# Editing a nanobody against a hemerythrin-like protein

The target is a hemerythrin-like domain-containing protein from Alphaproteobacteria.

Target sequence: MTENVPIHDLAELTRFIETRYHAHHREQLPPLVDLAEKVETVHFGDKDVPEGLSDLLRRIIGEMEAHMKKEELILFPAIRIGGMPGIENPIAVMRADHDDHVQEVAEIRRLTHDLALPDGACRTWAVLYAGLAEFISDLEEHIRLENDVLFPQFETQGARHV

Starting nanobody, numbered sequentially along the chain: QVQLQESGGGLVQAGGSLRLSCATSTHTFTPYAMAWFRQAPGKEREFVAVLNSFLVTTDYANSVKNRFTISRDNAKNTVYLQMNSLKPEDTAVYYCAAQKWVGDLRDPNEYDNWGQGTQVTVSS

Modelled complex:
């Protein structure tokens, strides 16, 4: 249930996020695009087909990569050396990106009827929805670690405006 | 894909002012940077101004420093270029561009989305 997350060492936490979530998302998403394309093609015309899902997942790949590169190349290195002047600004941008990812997850759920397999769904469909559930769960934990554990350490002076 | 549409160009007397606008489509993700480039007839596109949206910093070509100001209205998804003390050498087609990726902010080859351009003509 609980992974050994290095919450007491922020440099270790950034490296953990990079390996456990960033690298993992890069591995998770391309196979899901392929599965979505297959479901959309093979079941063309079925009212339950998640039409547009493969295109959405391709967009998520590009947007996620741009987001993760900002963290990997700029923000996390700055965090590892104790911060940078004005670090609250890039953190606010990352929080906004996370809100956009939440909206993309909502669109996945809308297209898939909350990951509900239709009656008689083939194995490809079942594997797709299981993989989407795993990706969504991983993404939600990824965002939680950044928003609730990592970023607050660099926003403490103003708190989170509560 | 981000779509960019410039407006606000026109004809103005030397010493005058113009405000260019670049409207972006209603999209979820903020680009890494938004910039203005310009191209006069027979010349290469040249960097004018950039807003790094991630670091919230700006930079300007030396030729426009202290005369031009780049800014953004997040509520309207619009980037502006306020151009003051205009000179005839500022005459050009002005292009808005967006850079999704971390990269060189002054290099037009690093920008992956471009508007169609708006003409600015500064008469003597």
């Amino acid at each position: 249930m609980t992974e050994n997350v290095p919450i007491h060492d922020l440099a270790e936490l950034t490296r953990f996020i990079e390996t456990r979530y960033h690298a993992h998302h890069r591995e998770q998403l391309p196979p899901l695009v392929d599965l979505a394309e297959k479901v959309e093609t093979v079941h063309f015309g079925d009212k339950d087909v998640p039409e547009g899902l493969s295109d959405l997942l391709r967009r998520i790949i590009g947007e996620m990569e741009a987001h993760m590169k900002k963290e990997e190349l700029i923000l996390f290195p700055a965090i590892r050396i104790g911060g940078m002047p004005g670090i609250e600004n890039p953190i606010a941008v990352m929080r906004a990106d996370h809100d956009d990812h939440v909206q993309e997850v909502a669109e996945i759920r809308r297209l898939t009827h909350d990951l509900a397999l239709p009656d008689g769904a083939c194995r490809t469909w079942a594997v797709l929805y299981a993989g989407l559930a795993e990706f969504i769960s991983d993404l939600e934990e990824h965002i939680r670690l950044e928003n609730d554990v990592l970023f607050p350490q660099f926003e403490t002076q103003g708190a989170r405006h509560v | 894909q981000v779509q960019l549409q410039e407006s606000g160009g026109g004809l103005v007397q030397a010493g005058g002012s113009l405000r260019l606008s670049c409207a972006t489509s209603t999209h979820t993700f903020t680009p890494y940077a938004m910039a203005w480039f310009r191209q006069a007839p027979g010349k290469e596109r040249e960097f004018v101004a950039v807003l790094n949206s991630f670091l919230v910093t700006t930079d300007y070509a030396n030729s426009v420093k202290n005369r031009f100001t780049i800014s953004r209205d997040n509520a309207k998804n619009t980037v502006y270029l306020q151009m003051n003390s205009l000179k005839p050498e500022d005459t050009a087609v002005y292009y808005c561009a967006a850079q999704k990726w971390v990269g060189d902010l002054r290099d037009p080859n690093e920008y992956d989305n471009w508007g169609q351009g708006t003409q600015v003509t500064v008469s003597s």

None of these binders was made or tested, so every structure and outcome is a computed prediction.

## Round 1: Phe29Asn/Phe54Glu

Q: The binder's Phe29, in CDR1, lies against target Glu63, Asp97, Asp100, His101 and Glu104. Its Phe54, in CDR2, covers target Lys70, Ile74, Pro90, Val93 and Met94. Is the Phe29Asn/Phe54Glu variant a stronger binder?

A: No, it is predicted to be weaker, and the starting design remains the parent, the best so far. The nanobody shifts its pose, and Asn29 finds no lasting contact. Glu54 forms a salt bridge with target Lys70 and touches Val93, which probably cannot repay the loss of two buried rings.

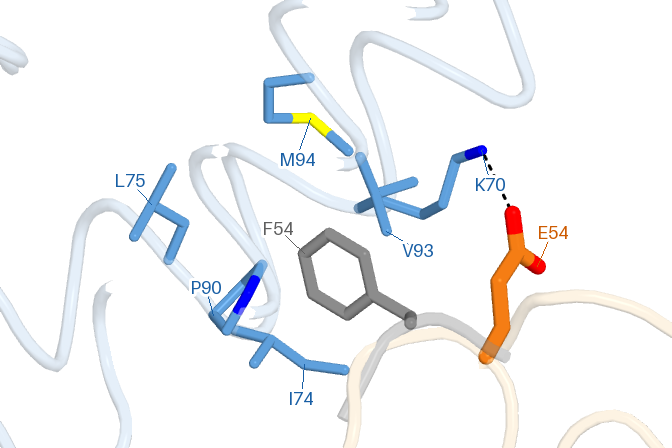
Phe54Glu beside target Lys70, Ile74, Pro90, Val93 and Met94, with the old side chain gray, the new one orange and target residues blue. These views use one predicted model apiece and draw its polar contacts as dashes; the text follows the consensus of the predictions, so the two can differ.

## Round 2: Ser53Ile/Val56Ala

Q: In CDR2, Ser53 grazes target Val93, and Val56 rests against target Asn89. What happens to affinity when Ser53Ile/Val56Ala is introduced?

A: Predicted affinity rises, and this variant becomes the parent. Ile53 makes a backbone hydrogen bond to target Asn89, which Ala56 still touches, and the binder's Trp101 now reaches target Lys69. Since the bond uses backbone, the pair may help by settling the loop, though neither edit can be credited alone.

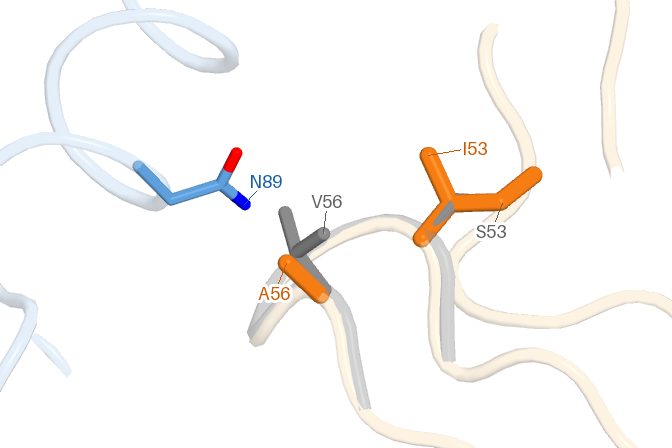
Ser53Ile/Val56Ala beside target Asn89.

## Round 3: Phe54Glu/Ala56Pro

Q: Phe54 covers its largely nonpolar target patch and, in this parent, makes a backbone hydrogen bond to target Asn89, which Ala56 also touches. Consider Phe54Glu/Ala56Pro. Does it raise, lower or preserve binding?

A: It lowers predicted binding sharply, and the parent stays. No reliable bound structure emerges, so there are no new contacts to inspect. Burying a charge is costly, and proline may also distort CDR2.

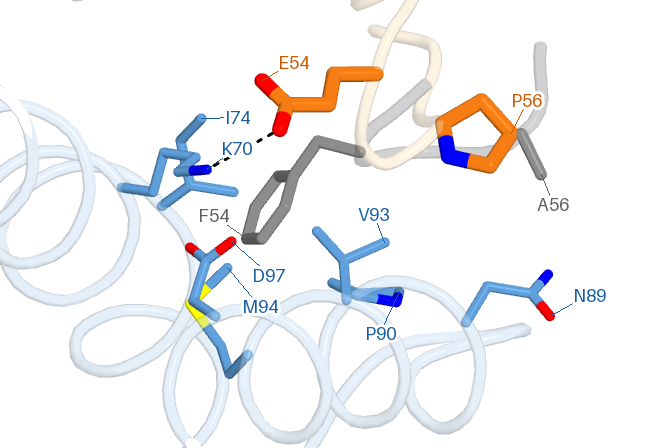
Phe54Glu/Ala56Pro with target Lys70, Ile74, Asn89, Pro90, Val93 and Met94.

## Round 4: Phe54Tyr/Leu55Val

Q: Beside Phe54 and its patch, the binder's Leu55 brushes target Ile74, Met84, Asn89 and Pro90. Is the Phe54Tyr/Leu55Val variant a stronger binder?

A: No, it is predicted to be much weaker and is dropped. Tyr54 keeps the ring's contacts and adds a hydrogen bond to the backbone of target Lys70. Val55 no longer reaches target Pro90, while Ala56 loses target Asn89 and Val102 loses target Lys70. These changes hardly explain so large a fall, but fitting the hydroxyl may displace neighboring residues.

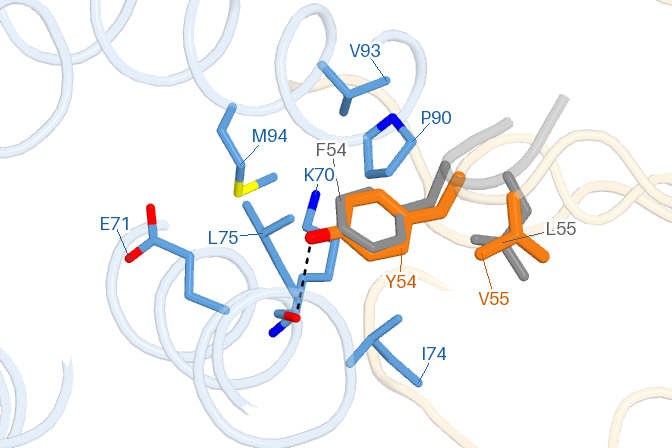
Phe54Tyr/Leu55Val near target Lys70, Ile74, Pro90, Val93 and Met94.

## Round 5: Phe54Val/Lys100Tyr

Q: Phe54 spans target Ile74, Pro90, Val93 and their neighbors, while the binder's Lys100, in CDR3, leans on target Ala66. What happens to affinity with Phe54Val/Lys100Tyr?

A: Predicted affinity falls steeply, so the parent is unchanged. The variant cannot be placed on the target with confidence. Valine is nonpolar but probably too short to replace the ring, and the part played by Tyr100 is unknown.

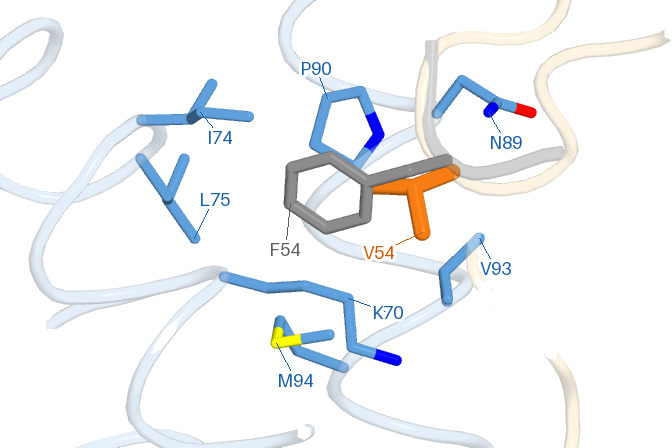
Phe54Val, overlaid on the parent's pose, with target Lys70, Ile74, Pro90, Val93 and Met94.

## Round 6: Phe54Trp/Leu55Phe

Q: Phe54 sits against the target's nonpolar patch, and Leu55 skims its edge near target Met84. Consider Phe54Trp/Leu55Phe. Does it raise, lower or preserve binding?

A: It greatly lowers predicted binding and is discarded. The modelling yields no trustworthy complex. Both side chains grow, and together they may need more room than the site offers.

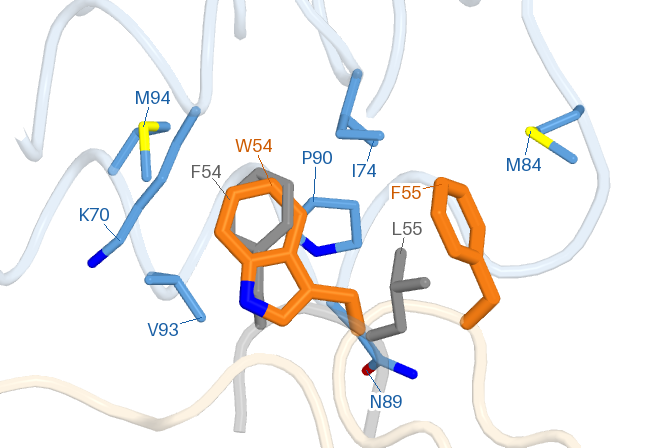
Phe54Trp/Leu55Phe with target Ile74, Met84, Pro90, Val93 and Met94.

## Round 7: Phe29Tyr/Phe54Ile

Q: In this parent's model, Phe29 only grazes target Asp100, while Phe54 holds its whole patch from target Lys70 to Met94. Is the Phe29Tyr/Phe54Ile variant a stronger binder?

A: No, it is predicted to be far weaker, and the parent stands. Its position on the target is uncertain. Branched isoleucine may be a poor match for a surface that suits a flat ring, though Tyr29 could share the blame.

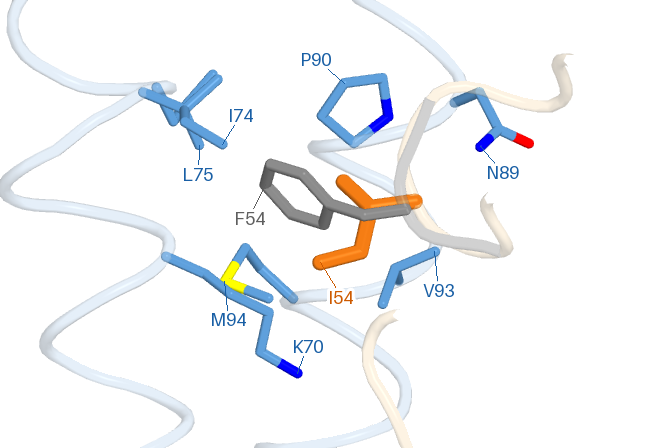
Phe54Ile, overlaid on the parent's pose, with target Lys70, Ile74, Pro90, Val93 and Met94.

## Round 8: Ile53Phe/Val102Met

Q: Ile53 bonds to target Asn89 through its backbone, and Val102, in CDR3, nestles against target Lys70, Leu73 and Ile74. What happens to affinity when Ile53Phe/Val102Met is introduced?

A: Predicted affinity falls, and neither edit is kept. Phe53 preserves the backbone bond. Met102 keeps valine's partners and adds target Lys69, but the binder's Trp101 loses that same lysine. The longer side chain may simply take its neighbor's place.

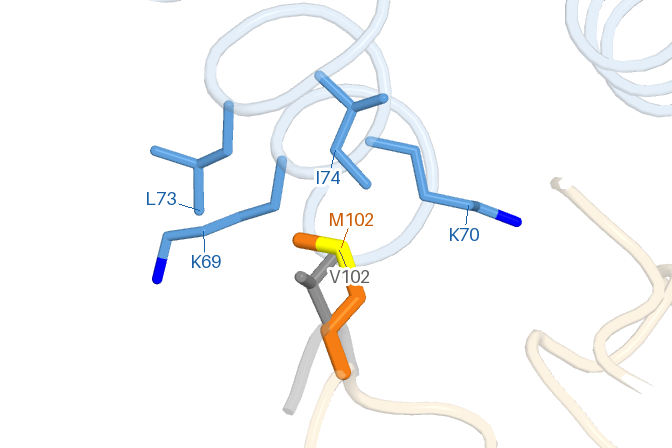
Val102Met beside target Lys69, Lys70, Leu73 and Ile74.

## Round 9: Phe54Ile/Leu55His

Q: Phe54 covers the patch around target Pro90, and Leu55 lightly touches target Ile74, Met84, Asn89 and Pro90. Consider Phe54Ile/Leu55His. Does it raise, lower or preserve binding?

A: It lowers predicted binding by a wide margin, leaving the parent in place. As with the earlier Ile54 variant, no dependable pose appears. The shared edit points to the missing ring, although polar histidine may also be unwelcome here.

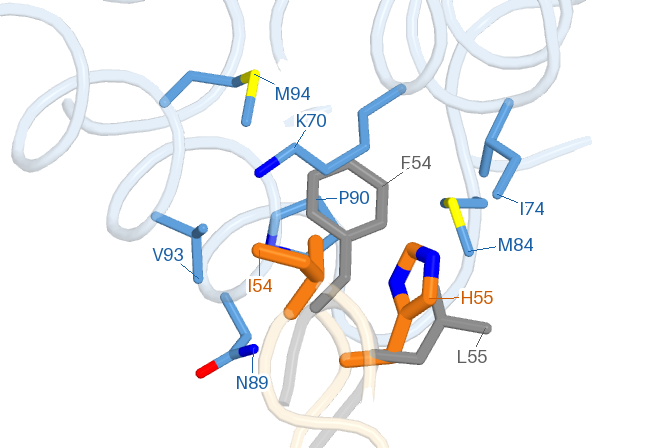
Phe54Ile/Leu55His, overlaid on the parent's pose, with target Ile74, Met84, Pro90, Val93 and Met94.

## Round 10: His27Gln/Leu55Tyr

Q: His27, in CDR1, has no stable contact with the target, and Leu55 has only light ones, including target Ile74 and Met84. Is the His27Gln/Leu55Tyr variant a stronger binder?

A: No, it is predicted to be much weaker and is set aside. Gln27 also stays clear of the target. Tyr55 presses more firmly on target Ile74 and Met84, while Ala56 loses target Asn89. The larger ring may push CDR2 out of position, but the contacts do not account for the size of the loss.

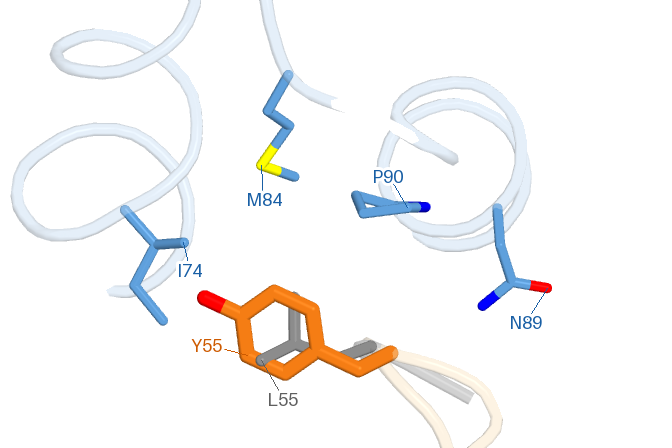
Leu55Tyr beside target Ile74, Met84, Asn89 and Pro90.

## Round 11: Lys100Trp/Trp101Leu

Q: In CDR3, Lys100 touches target Ala66, and Trp101 lies along target Glu65, Ala66 and Lys69. What happens to affinity with Lys100Trp/Trp101Leu?

A: Predicted affinity rises, and this becomes the new parent. Trp100 only brushes target Ala66, and Leu101 rests against target Glu65 and Ala66. With no contacts gained, the reason is unclear. Leucine may fit this helix face more easily, or moving the bulky ring may favor the loop's bound shape.

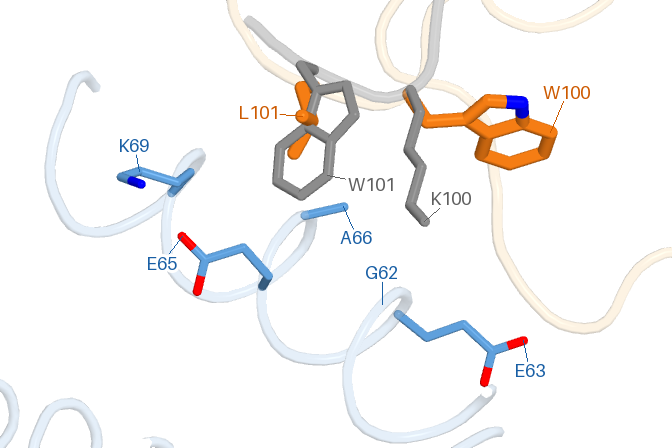
Lys100Trp/Trp101Leu near target Glu65, Ala66 and Lys69.

## Round 12: Thr28Arg/Tyr32Phe

Q: In CDR1, Thr28 skims target Glu63 and Asp100, and Tyr32 sits against target Lys70 and Ile74. Consider Thr28Arg/Tyr32Phe. Does it raise, lower or preserve binding?

A: It raises predicted binding, and both edits pass into the parent. Arg28 lies along target Asp100 and forms a salt bridge with Glu107, so a long, positive side chain seems to suit this acidic stretch. Phe32 keeps tyrosine's contacts without its hydroxyl, which may also help beside nonpolar target Ile74.

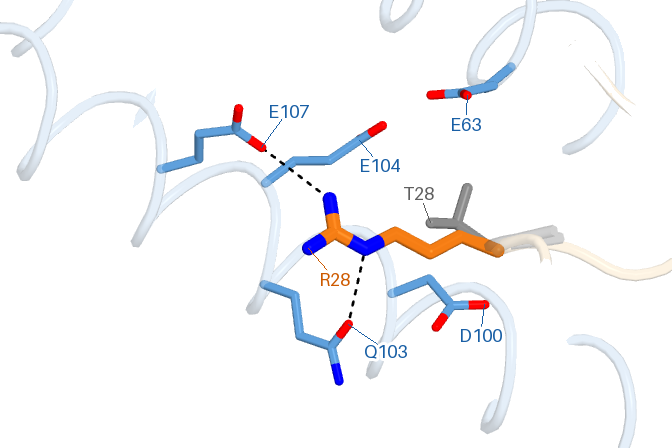
Thr28Arg near target Glu63, Asp100, Glu104 and Glu107.

## Round 13: Phe29Leu/Leu101Ser

Q: In this parent, Phe29 contacts target Glu63, Asp97, Asp100, His101 and Glu104, with a backbone hydrogen bond to Asp100. Leu101 touches target Glu65, Ala66 and now Lys69. Is the Phe29Leu/Leu101Ser variant a stronger binder?

A: No, it is predicted to be weaker, so the parent stays. Leu29 loses target His101, Glu104 and the backbone bond, and Ser101 merely grazes target Ala66. Both smaller side chains probably leave useful surface uncovered.

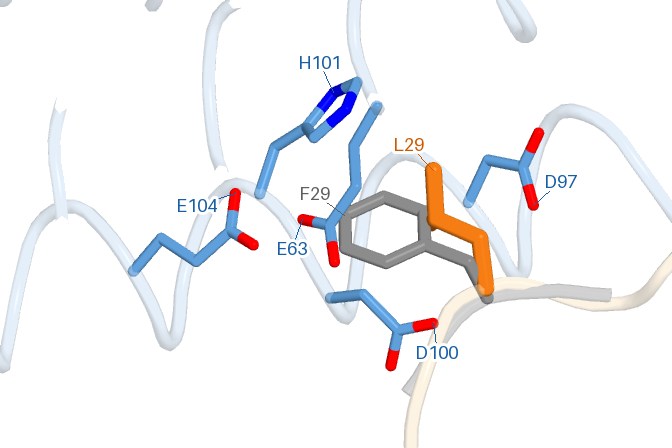
Phe29Leu with target Glu63, Asp97, Asp100, His101 and Glu104.

## Round 14: Phe32Leu/Val102Ile

Q: The binder's Phe32 and Val102 both touch target Lys70 and Ile74, and Val102 also meets Leu73. What happens to affinity when Phe32Leu/Val102Ile is introduced?

A: Predicted affinity falls, and the edits are dropped. Leu32 loses target Ile74, and Ile102 loses target Lys70. Both positions remain nonpolar, which suggests that shape matters where CDR1 and CDR3 meet on this helix.

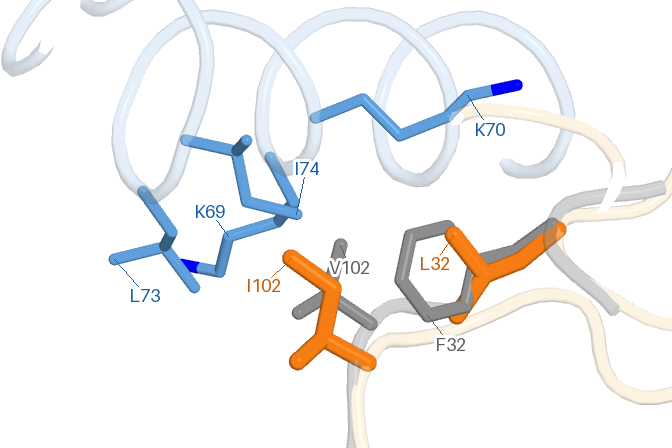
Phe32Leu/Val102Ile beside target Lys70, Leu73 and Ile74.

## Round 15: Arg28Thr/Val102Phe

Q: Arg28 touches target Asp100 and pairs with Glu107, while Val102 fits against target Lys70, Leu73 and Ile74. Consider Arg28Thr/Val102Phe. Does it raise, lower or preserve binding?

A: It lowers predicted binding severely and is not carried forward. Thr28 still touches target Asp100 but cannot form the salt bridge. Phe102 keeps valine's partners, yet Leu101 loses target Glu65. The lost charge pair and a crowded CDR3 could both contribute.

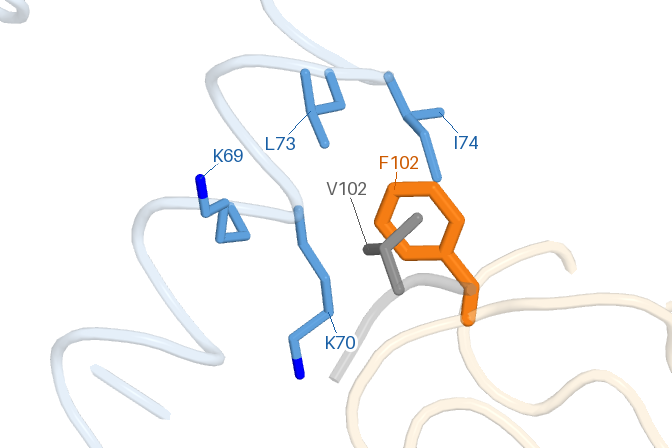
Val102Phe beside target Lys69, Lys70, Leu73 and Ile74.

## Round 16: Phe29Asn/Phe54Val

Q: Phe29 lies among the acidic residues around target His101, and Phe54 covers target Lys70, Ile74, Pro90, Val93 and Met94. Is the Phe29Asn/Phe54Val variant a stronger binder?

A: No, it is predicted to be weaker, and the parent holds. Asn29 hydrogen-bonds to target His101 but loses Glu104, while Val54 gives up target Ile74, Val93 and Met94. Elsewhere, Arg28 gains a salt bridge with target Glu63 but leaves Asp100, Leu55 settles against target Met84, and Phe32 loses target Lys70. The gains apparently fall short of what the rings provide.

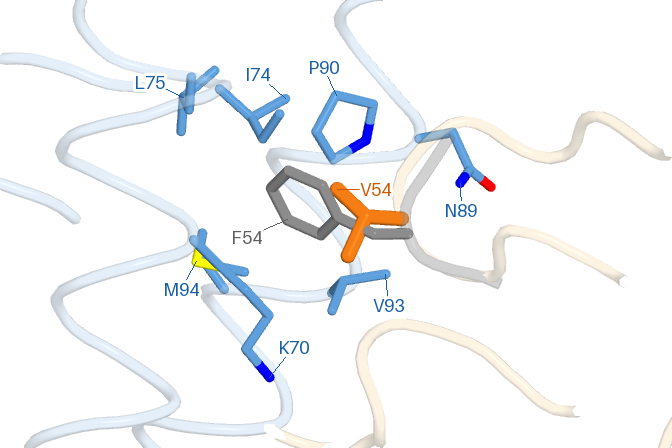
Phe54Val with target Lys70, Ile74, Pro90, Val93 and Met94.

## Round 17: Arg28Asn/Leu101Gln

Q: Arg28 reaches target Asp100 and Glu107, and Leu101 lies along target Glu65, Ala66 and Lys69. What happens to affinity with Arg28Asn/Leu101Gln?

A: Predicted affinity falls, and the parent is retained. Asn28 has no lasting target contact, and Gln101 keeps only target Ala66. Phe29 also loses target Glu63, Asp97 and its backbone bond to Asp100, suggesting that arginine helps hold CDR1 in place.

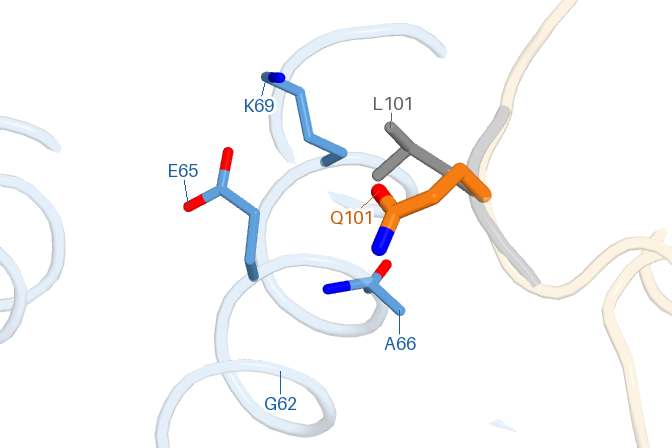
Leu101Gln near target Glu65, Ala66 and Lys69.

## The final design

The best design is the one from round 12, carrying Thr28Arg/Tyr32Phe/Ser53Ile/Val56Ala/Lys100Trp/Trp101Leu. It is predicted to bind far better than the starting nanobody, with a confidently modelled interface.

Final sequence: QVQLQESGGGLVQAGGSLRLSCATSTHRFTPFAMAWFRQAPGKEREFVAVLNIFLATTDYANSVKNRFTISRDNAKNTVYLQMNSLKPEDTAVYYCAAQWLVGDLRDPNEYDNWGQGTQVTVSS

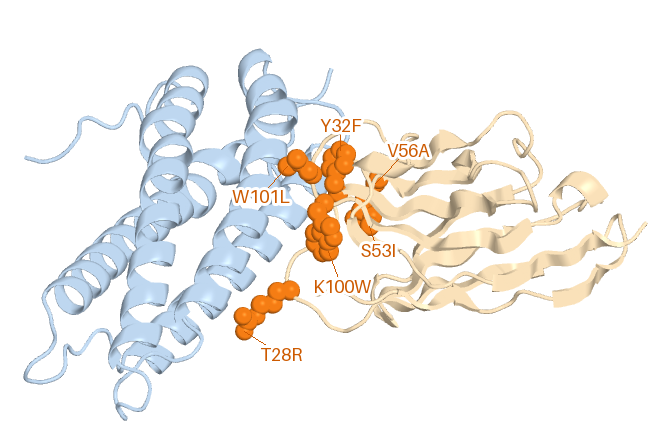
The final complex, with the target pale blue, the binder pale orange and side chains that differ from the start as orange spheres.

## What this target wants

Every round changes two residues, so the preferences at single positions are inferences.

In CDR2, the predictions favor phenylalanine at 54, covering target Lys70, Ile74, Pro90, Val93 and Met94. Every variant with a charged, branched or larger residue there fares worse. They also favor retaining Leu55, along with the Ile53/Ala56 pair and the backbone bonds from 53 and 54 to target Asn89.

In CDR1, they favor long, positive Arg28 reaching target Glu107, and Phe29 lying between target Glu63, Asp97, Asp100, His101 and Glu104. Phe32 supplies a ring against target Lys70 and Ile74, while Thr30 makes a backbone hydrogen bond to target Lys70 and touches Val93.

In CDR3, they favor nonpolar Leu101, paired with Trp100, along target Glu65, Ala66 and Lys69, and compact Val102 against target Lys70, Leu73 and Ile74.

The predictions argue against short neutral residues at 28, polar ones at 101, extra bulk at 55 or 102, and giving up a well-fitted ring for a new hydrogen bond or salt bridge.